Client: The target is a DUF2188 domain-containing protein from Bacteroidota.
Target sequence: MKNFHLVHDNGVYKLKKENAQRASKIIDTNKPEAIKVARDFIQNQGGGSLKIHKNGGGFQEERTYPRANDPKQSKG
Starting antibody Fv, where H: marks the heavy chain (VH) and L: the light chain (VL), each numbered straight along its own sequence: VH: QVQLQQSGPELVKPGVSVKISCKASGYTFSDYNMYWVKQRPGQGLEWIGWIDPDDGSAKYNEKFKGKATLTADTSSSTASMQLSSLTSEDSAVYFCARILVRGKEYWGQGTSVTVSS VL: DIVLTQSPASLAVSLGQRATISCRASESLIELGLNFLNWYQQKPGQPPKLLIYRGSRLASGIPARFSGSGSRTDFTLTINPVEADDVATYYCQQLRKSPVTFGSGTKLEIK

Predicted complex (target, then binder):
Amino acid sequence: MKNFHLVHDNGVYKLKKENAQRASKIIDTNKPEAIKVARDFIQNQGGGSLKIHKNGGGFQEERTYPRANDPKQSKG
Amino acid sequence: QVQLQQSGPELVKPGVSVKISCKASGYTFSDYNMYWVKQRPGQGLEWIGWIDPDDGSAKYNEKFKGKATLTADTSSSTASMQLSSLTSEDSAVYFCARILVRGKEYWGQGTSVTVSS
Amino acid sequence: DIVLTQSPASLAVSLGQRATISCRASESLIELGLNFLNWYQQKPGQPPKLLIYRGSRLASGIPARFSGSGSRTDFTLTINPVEADDVATYYCQQLRKSPVTFGSGTKLEIK
């Protein structure tokens, strides 16, 4: 299963694959929208987990997303 | 329209603490970080830190750890900064700002703190 | 810390002419194609006002005579043409790494 981290850094959110040094994507939104963008990215990568960090650091929560399919929504 | 209304000027003696407030309106307070900036007379701008009002987490410039404490109260849409153990070096104007998102950034009017014996 | 070096410290420009302000960063401000350099205007007694974000994008309500350019470590704010209302101090700011840092400022005057 692919594992990703959503980490805040000075007004942007960085989506990093676990153990990667570089972000896979930088998201220039507020946190609720950044989580939605991260979800969509992960689903288009074949699904996986998202470890959401508090903006000031530390683990907040984890969500698991299925692989993307038909256009009908998936959850954020 | 977005507004950040800061508390009024403070004239205080060395060694005490002061708390500066920043009341937000016109947007969802918990969705955006609030950051704080110091400006001494005749000097540039220094970033103090920011706070996430949703989870209460904060990040500080190392220079201000132990000096500044950031808090947020979502029920009143108010971010606050406490400055402790004041010295003359703390005399400055302090600004709150809602962090830049998609070309929009909003600043409070500033709060002057004067530390005099 | 990322150090931002602004030049000049002060600048006097005739009305209608071009003003150019430089900001140099101690390390690249580009990450995954995003530019983390902003420009601010500040008049006495006022908070900073965002002019340019992401290196070159105009902030809401800012006239097109302000422009930002540059790459990686070398950035330029251009004001063309300069108007009387532009008398202010200008700061660059980086958001790529904590701590957030600002340049030392450039004071613009009309000569």
């Amino acid at each position: 299963m692919k594992n990703f981290h959503l980490v805040h850094d000075n007004g942007v959110y960085k989506l990093k694959k676990e153990n990667a040094q570089r972000a896979s994507k930088i998201i220039d939104t507020n946190k609720p929208e950044a989580i939605k963008v991260a979800r969509d990215f992960i689903q288009n990568q074949g699904g996986g987990s998202l470890k959401i960090h508090k903006n000031g650091g530390g683990f907040q929560e984890e969500r698991t997303y299925p692989r993307a399919n038909d256009p009908k929504q998936s959850k954020g | 329209q977005v507004q950040l209304q800061q508390s009024g000027p403070e004239l205080v003696k060395p060694g005490v603490s002061v708390k500066i407030s920043c009341k937000a309106s016109g947007y969802t307070f918990s969705d955006y970080n609030m950051y704080w900036v110091k400006q001494r007379p005749g000097q540039g701008l220094e970033w103090i830190g920011w706070i996430d009002p949703d989870d209460g987490s904060a990040k500080y410039n190392e220079k201000f750890k132990g000096k500044a404490t950031l808090t947020a109260d979502t029920s009143s849409s108010t971010a606050s900064m406490q400055l402790s153990s004041l010295t003359s070096e703390d005399s400055a104007v302090y600004f709150c700002a809602r962090i830049l998102v998609r070309g929009k950034e909003y600043w409070g009017q500033g709060t002057s703190v004067t530390v005099s014996s | 810390d990322i150090v931002l070096t602004q030049s000049p410290a002060s600048l006097a420009v005739s009305l209608g002419q071009r003003a150019t302000i430089s900001c140099r960063a101690s390390e690249s401000l580009i990450e995954l194609g995003l530019n983390f350099l902003n420009w601010y205007q500040q008049k006495p007694g006022q908070p900073p006002k965002l002019l340019i974000y992401r290196g070159s994008r105009l902030a809401s309500g800012i006239p097109a005579r302000f422009s930002g350019s540059g790459s990686r470590t070398d950035f330029t704010l251009t004001i063309n043409p300069v108007e009387a209302d532009d008398v202010a101090t200008y700061y660059c700011q980086q958001l790529r790494k904590s701590p957030v840092t600002f340049g030392s400022g450039t004071k613009l005057e009309i000569k």
The poses and the outcomes discussed here are all computed, drawn from predicted complex structures and how their interfaces score, and none is measured. For the first trial, take L:R96E. L:Arg96 sits in CDR-L3 and only grazes the target's Asp9, Asn10 and Lys14. What does reversing its charge do?

Consultant: The modelled interface deteriorates sharply, so the starting design remains the running best. The variant has no reliable predicted placement, which leaves no new contacts to read. The old contacts don't settle the reason either: a Glu here might repel the target's Asp9, but it could equally attract Lys14.

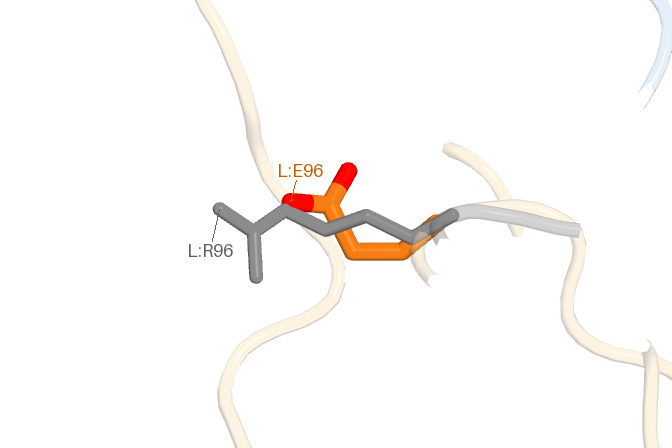
Close-up of L:R96E, with the old side chain gray and the new one orange; no target residue is close enough to be drawn. Only one of the repeated predictions is pictured each time, with dashes for its possible hydrogen bonds; only those that persist from model to model count as bonds in the text.

Client: Next is L:L32A, in CDR-L1. L:Leu32 rests against the target's Ala23, Lys25 and Ile26. Does a smaller side chain still serve there?

Consultant: Not in the predictions. The modelled interface again deteriorates sharply, and the binder can no longer be placed with confidence. Ala is still nonpolar but much smaller, so the likely loss is hydrophobic contact with Ala23 and Ile26. The substitution is dropped.

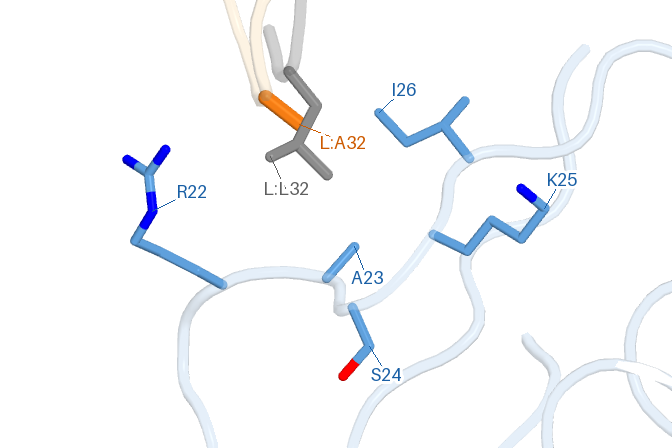
Close-up of L:L32A beside the target's Ala23, Lys25 and Ile26, with Arg22 and Ser24 also drawn.

Client: The following trial pairs H:R102W with L:L32V. H:Arg102, in CDR-H3, lies at the edge of the target's Asp28 and Thr29 with little real contact. L:Leu32 has the same neighbours as before. Is Val a gentler cut, and does Trp find something to hold?

Consultant: Together they bring another steep deterioration, with no dependable pose. Val is closer to Leu in size than Ala is, yet the pair still fails to hold the modelled interface. Trp is also a large change at 102, and this trial cannot say which substitution does the damage. Neither is kept.

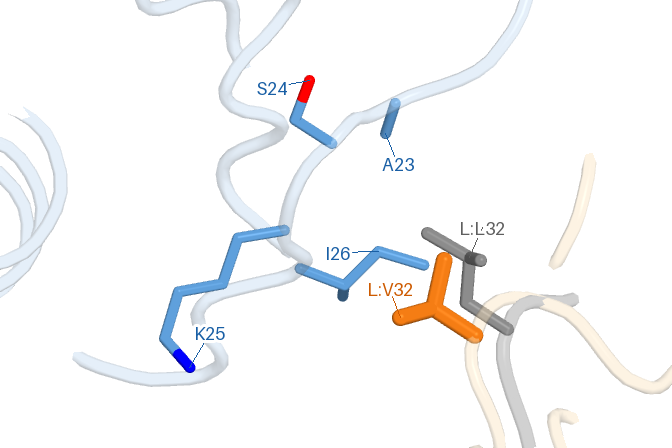
Close-up of L:L32V beside the target's Ala23, Ser24, Lys25 and Ile26.

Client: Now H:Arg102 alone, cut back to nothing: H:R102G. The Arg has only that slight contact with Asp28 and Thr29. What does removing the side chain do?

Consultant: Here the modelled interface improves, and H:Gly102 is carried forward in the new running best. Gly keeps a faint contact with the target's Asp28 and gives up the one with Thr29. The contacts don't explain the gain; they show only that the long Arg side chain was contributing little that could be lost.

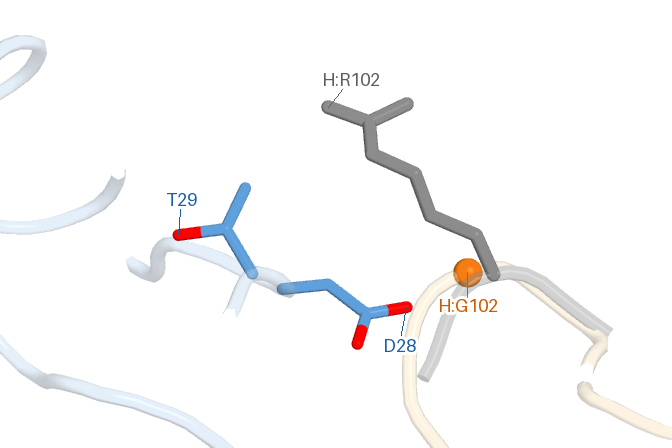
Close-up of H:R102G near the target's Asp28 and Thr29.

Client: On that background, the next trial combines H:Y35D in CDR-H1 with H:I99Y in CDR-H3. H:Tyr35 has marginal contact with the target's Asn10 and Gly11, while H:Ile99 sits against Gly11. Can a charge and an aromatic ring take over?

Consultant: They don't. The modelled interface deteriorates, and neither new residue keeps a steady contact with the target. Nearby, H:Asp31 loses its contact with Asn30, H:Ser57 its contact with Gly56, and L:Ser98 its hydrogen bond to Asn10. Swapping nonpolar Ile for bulkier Tyr and aromatic Tyr for charged Asp are both substantial changes, and the pair cannot be split. The running best stands.

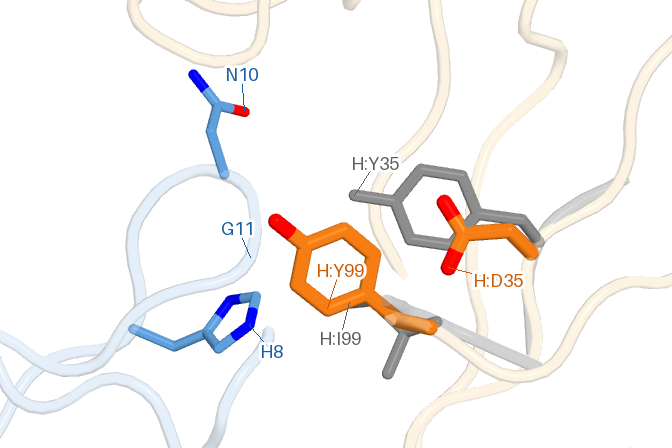
Close-up of H:I99Y and H:Y35D near the target's His8, Asn10 and Gly11.

Client: What about H:N33P with H:G102R? H:Asn33, in CDR-H1, hydrogen-bonds to the target's His8 and Asn55. The second substitution puts Arg back at 102, where Gly has only faint contact with Asp28.

Consultant: With both in place, the modelled interface deteriorates. H:Pro33 only skims His8 and Asn55, H:Arg102 has no lasting contact, and H:Asp31 again loses Asn30. A Pro side chain cannot hydrogen-bond, which probably accounts for the lost bonds at 33, though the returning Arg may share the blame. Both are left out.

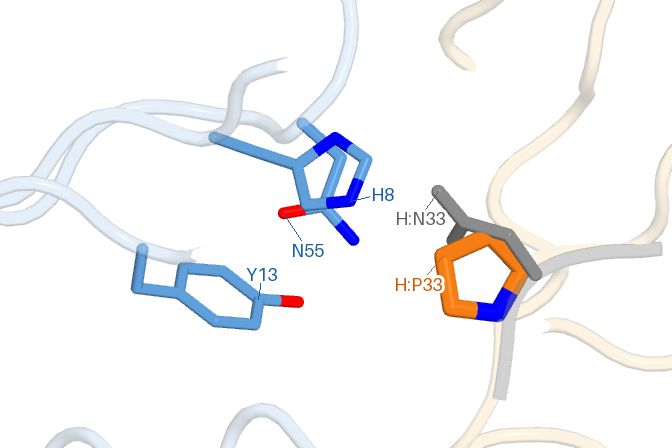
Close-up of H:N33P near the target's His8, Tyr13 and Asn55.

Client: Then H:N33E, paired with H:V101A. H:Asn33 has those same two hydrogen bonds, and H:Val101, in CDR-H3, sits against the target's Thr29. Glu can still hydrogen-bond, so is polarity enough at 33?

Consultant: The predictions give no support for that. This pair makes the modelled interface deteriorate severely, and no trustworthy pose remains to show what Glu or Ala touches. Glu adds a negative charge where Asn was neutral, and Ala trims the nonpolar surface facing Thr29. Either could matter, so the running best is unchanged.

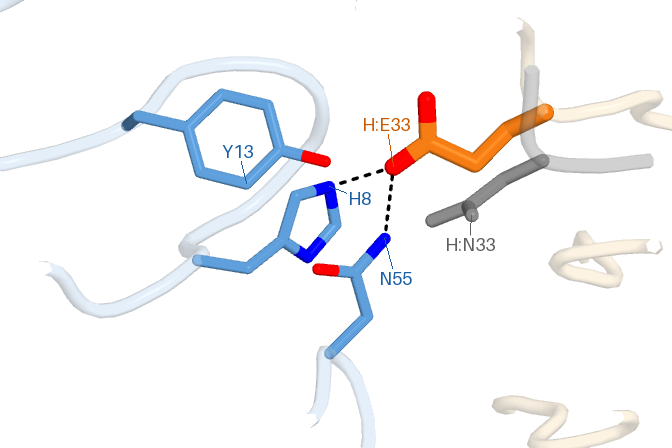
Close-up of H:N33E near the target's His8, Tyr13 and Asn55.

Client: The next pair is H:Y32R and L:F36G. H:Tyr32, in CDR-H1, both hydrogen-bonds to the target's Asn30 and rests against it. L:Phe36, in CDR-L1, covers Val12 and Ile26. What follows from replacing both aromatics?

Consultant: A sharp deterioration of the modelled interface, again without a pose to rely on. Gly has no side chain to offer Val12 and Ile26, so a loss of hydrophobic contact is a reasonable suspicion. The change from Tyr to Arg is just as unproven as a cause, since the two arrive together. Neither is adopted.

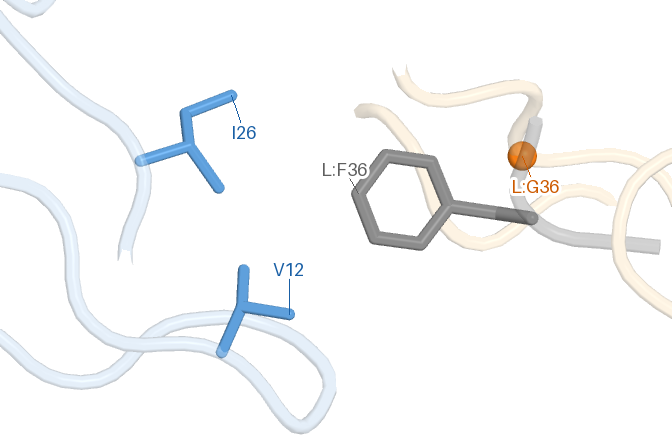
Close-up of L:F36G near the target's Val12 and Ile26.

Client: Now two light-chain positions away from the contact surface: L:I30L in CDR-L1 and L:G55A in CDR-L2. Neither old residue has a steady contact with the target. Can such substitutions matter?

Consultant: Apparently so: the modelled interface improves, and both are carried forward. The new side chains don't touch the target steadily either. The changes appear on the heavy chain, where H:Asp31 gains a backbone-to-backbone hydrogen bond with Lys31, H:Asn33 settles against His8, and H:Trp50 reaches Asn10. In exchange, H:Trp50 leaves Asn55 and Gly56, and H:Asp52 loses its hydrogen bond to Asn55. The contacts don't explain how the light-chain substitutions lead to this, or which one matters.

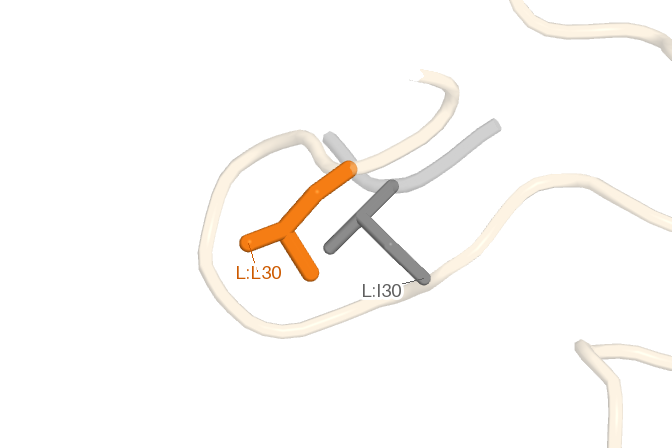
Close-up of L:I30L, with no target residue close enough to be drawn.

Client: Back to H:Tyr32, with its hydrogen bond and contact at the target's Asn30. This trial is H:Y32V with L:L34W. L:Leu34, in CDR-L1, sits against Ile26. Does a nonpolar residue do at 32, and a larger one at 34?

Consultant: As a pair they fail, and the modelled interface deteriorates steeply with no confident placement. The side chain of Val cannot hydrogen-bond to Asn30 as Tyr does, and Trp is much bulkier than Leu. Both are plausible causes, and the trial doesn't separate them. The running best stays put.

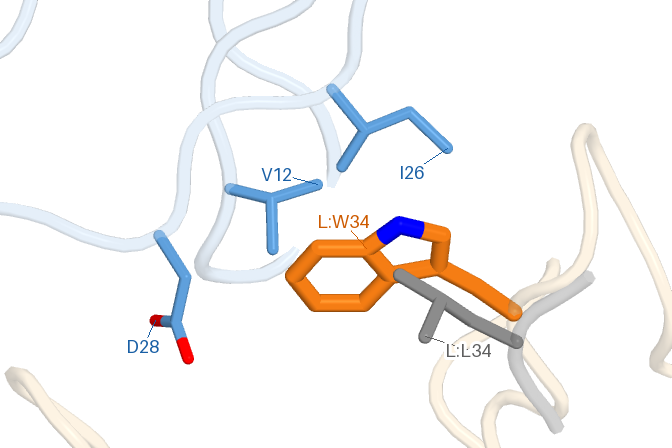
Close-up of L:L34W near the target's Val12, Ile26 and Asp28.

Client: H:N33W comes next, with L:L32V. In the running best, H:Asn33 hydrogen-bonds to the target's His8 and rests on it, while L:Leu32 touches Ala23 and Ile26. Could a large aromatic gain more at 33?

Consultant: It gains some contacts, yet the modelled interface deteriorates. H:Trp33 lies against His8 and Asn55 and hydrogen-bonds to Tyr13, but the hydrogen bond to His8 is gone. L:Val32 keeps Ile26 and loses Ala23, as might be expected of a smaller side chain. How much each substitution costs is unclear, and neither is retained.

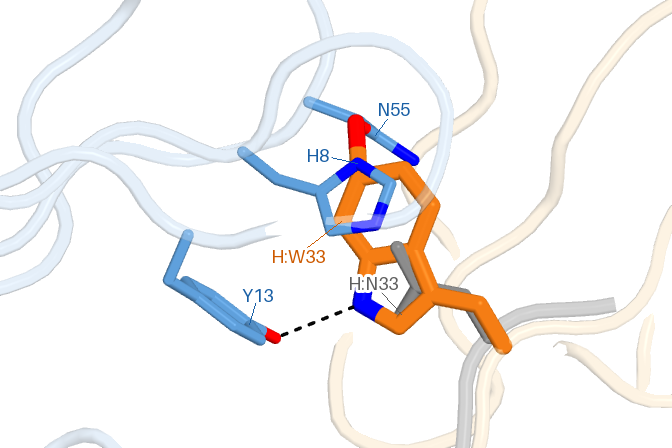
Close-up of H:N33W near the target's His8, Tyr13 and Asn55.

Client: And H:S57H with L:E31S? H:Ser57, in CDR-H2, makes a hydrogen bond to the target's Asn55 through its own backbone, and its side chain bonds to the backbone of Asn55 and Gly56. L:Glu31, in CDR-L1, forms a salt bridge with Lys14.

Consultant: The modelled interface deteriorates sharply, and the variant's pose is too uncertain to interpret. Ser is uncharged, so it cannot keep the salt bridge to Lys14; His is far larger than the Ser it replaces at 57. Either change may be responsible. Both are discarded.

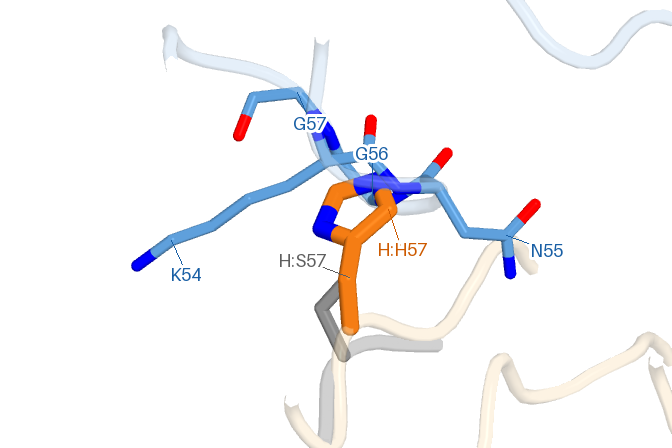
H:S57H laid onto the earlier design's pose, near the target's Lys54, Asn55, Gly56 and Gly57.

Client: Consider H:D55N alone. H:Asp55, in CDR-H2, has a salt bridge with the target's Lys31, contacts with Lys54 and Gln60, and a side-chain hydrogen bond to the backbone of Asn55. How much does its charge count?

Consultant: Surprisingly little: the modelled interface holds about level. H:Asn55 keeps a hydrogen bond to Gln60 but, being neutral, gives up the salt bridge, and H:Ser57 loses its backbone hydrogen bond to the target's Asn55. Other acids near Lys31 may cushion the loss. With no gain to show, the substitution isn't carried forward.

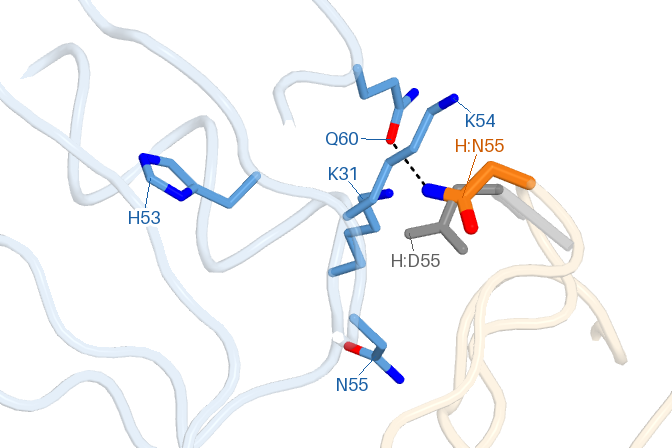
Close-up of H:D55N near the target's Lys31, His53, Lys54, Asn55 and Gln60.

Client: Its neighbour, then: H:D54E, also in CDR-H2. H:Asp54 rests on the target's Lys31, forms a salt bridge with it, and hydrogen-bonds to Gln60. Glu keeps the charge, so is it interchangeable?

Consultant: Far from it. The modelled interface deteriorates sharply, and H:Glu54 has no steady contact with the target. L:Leu32 picks up Lys25, but H:Ser57 loses its backbone hydrogen bond to Asn55. As the charge is unchanged, the extra length of Glu is the likely problem. Asp stays.

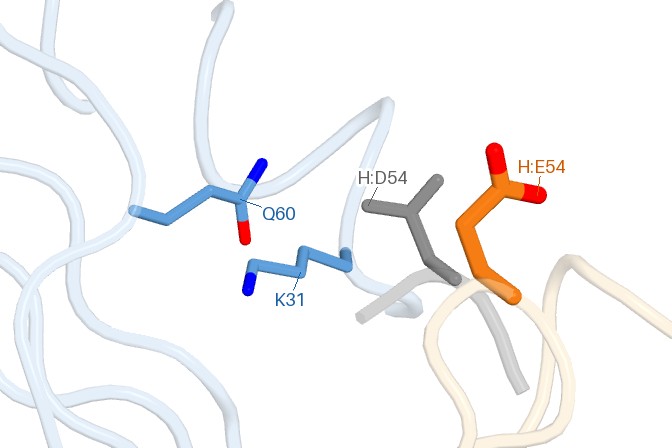
Close-up of H:D54E near the target's Lys31 and Gln60.

Client: Another trial at 33 is H:N33H with H:I99G. H:Asn33 has its hydrogen bond and contact at the target's His8. H:Ile99 now makes only slight contact with His8 and Gly11. What do a ring at 33 and no side chain at 99 achieve?

Consultant: The modelled interface improves, and the pair joins the running best. H:His33 hydrogen-bonds to His8, Tyr13 and Asn55 while still resting on His8. H:Gly99 has no steady contact. A side chain that is both polar and aromatic seems to suit this spot, although the contribution of Gly at 99 cannot be separated out.

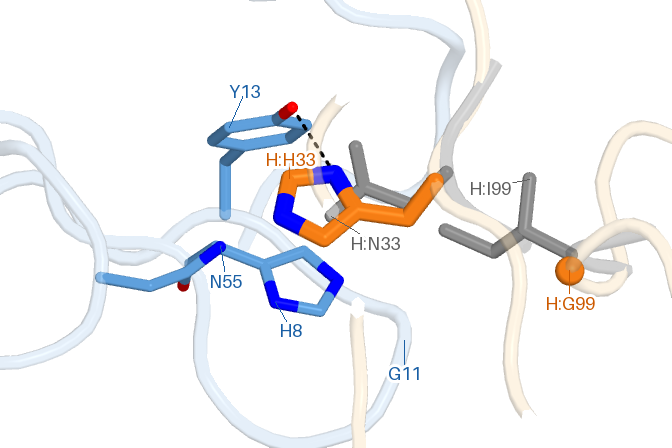
Close-up of H:N33H and H:I99G near the target's His8, Gly11, Tyr13 and Asn55.

Client: Now H:D54Q with L:V100H. H:Asp54 has the same contacts with Lys31 and Gln60, and L:Val100, in CDR-L3, sits against the target's Asn10. Can Gln manage without the charge?

Consultant: Only in part, and the modelled interface deteriorates. H:Gln54 still touches Lys31 and hydrogen-bonds to it and Gln60, but a neutral side chain cannot form the salt bridge. L:His100 is left with slight contact at Asn10. New hydrogen bonds from H:Trp50 and H:Ser57 to Asn55, and from L:Glu31 to Asn10, don't make up for this, while H:His33 loses Tyr13 and H:Trp50 loses Asn10. The two substitutions share the result, and neither is kept.

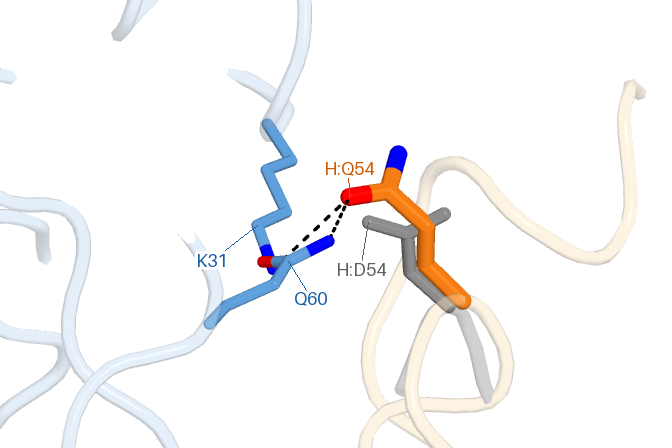
Close-up of H:D54Q near the target's Lys31 and Gln60.

Client: Which design stands as the overall best?

Consultant: It is the running best with H:N33H, H:I99G, H:R102G, L:I30L and L:G55A, and its modelled interface improves greatly on the start.
Final design: VH: QVQLQQSGPELVKPGVSVKISCKASGYTFSDYHMYWVKQRPGQGLEWIGWIDPDDGSAKYNEKFKGKATLTADTSSSTASMQLSSLTSEDSAVYFCARGLVGGKEYWGQGTSVTVSS VL: DIVLTQSPASLAVSLGQRATISCRASESLLELGLNFLNWYQQKPGQPPKLLIYRASRLASGIPARFSGSGSRTDFTLTINPVEADDVATYYCQQLRKSPVTFGSGTKLEIK

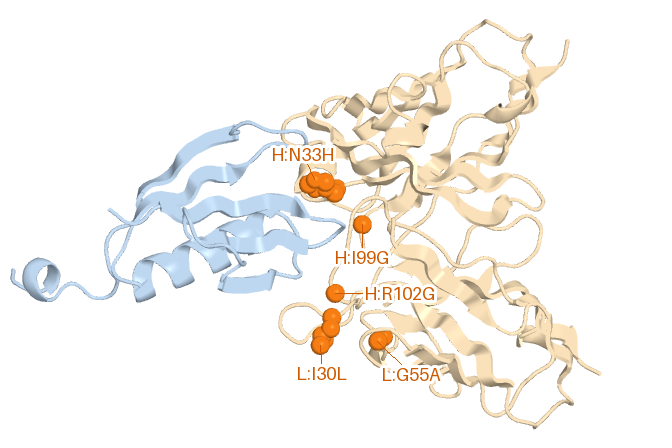
The whole final complex, with the target pale blue, the binder pale orange, and the side chains that differ from the start shown as orange spheres.

Client: So what does this target want from a binder?

Consultant: The predictions favor short acids around the target's Lys31. H:Asp54 is the clearest case: Glu fails there on its own, and Gln does worse in a pair. H:Asp55 tolerates Asn, and H:Asp52 also reaches Lys31 but is untested.

At H:33, facing His8, Tyr13 and Asn55, they favor His. Pro, Glu and Trp all accompany losses, though every trial there includes a second substitution. H:Tyr32 at Asn30 is best left alone, with the same caution.

On the light chain, the patch around Ala23, Ile26 and Val12 calls for nonpolar side chains that fill it. L:Leu32 is the firmest example, since Ala alone is costly; keeping L:Leu34 and L:Phe36 is prudent but rests on paired trials. So does keeping L:Glu31 opposite Lys14. L:Arg96 should not become Glu, even though its contacts are slight.

In CDR-H3, the predictions favor Gly at 102 over Arg; Gly at 99 is supported only alongside H:His33. And L:I30L with L:G55A is a reminder that residues without target contact can still shift the predicted interface, for reasons the contacts don't reveal.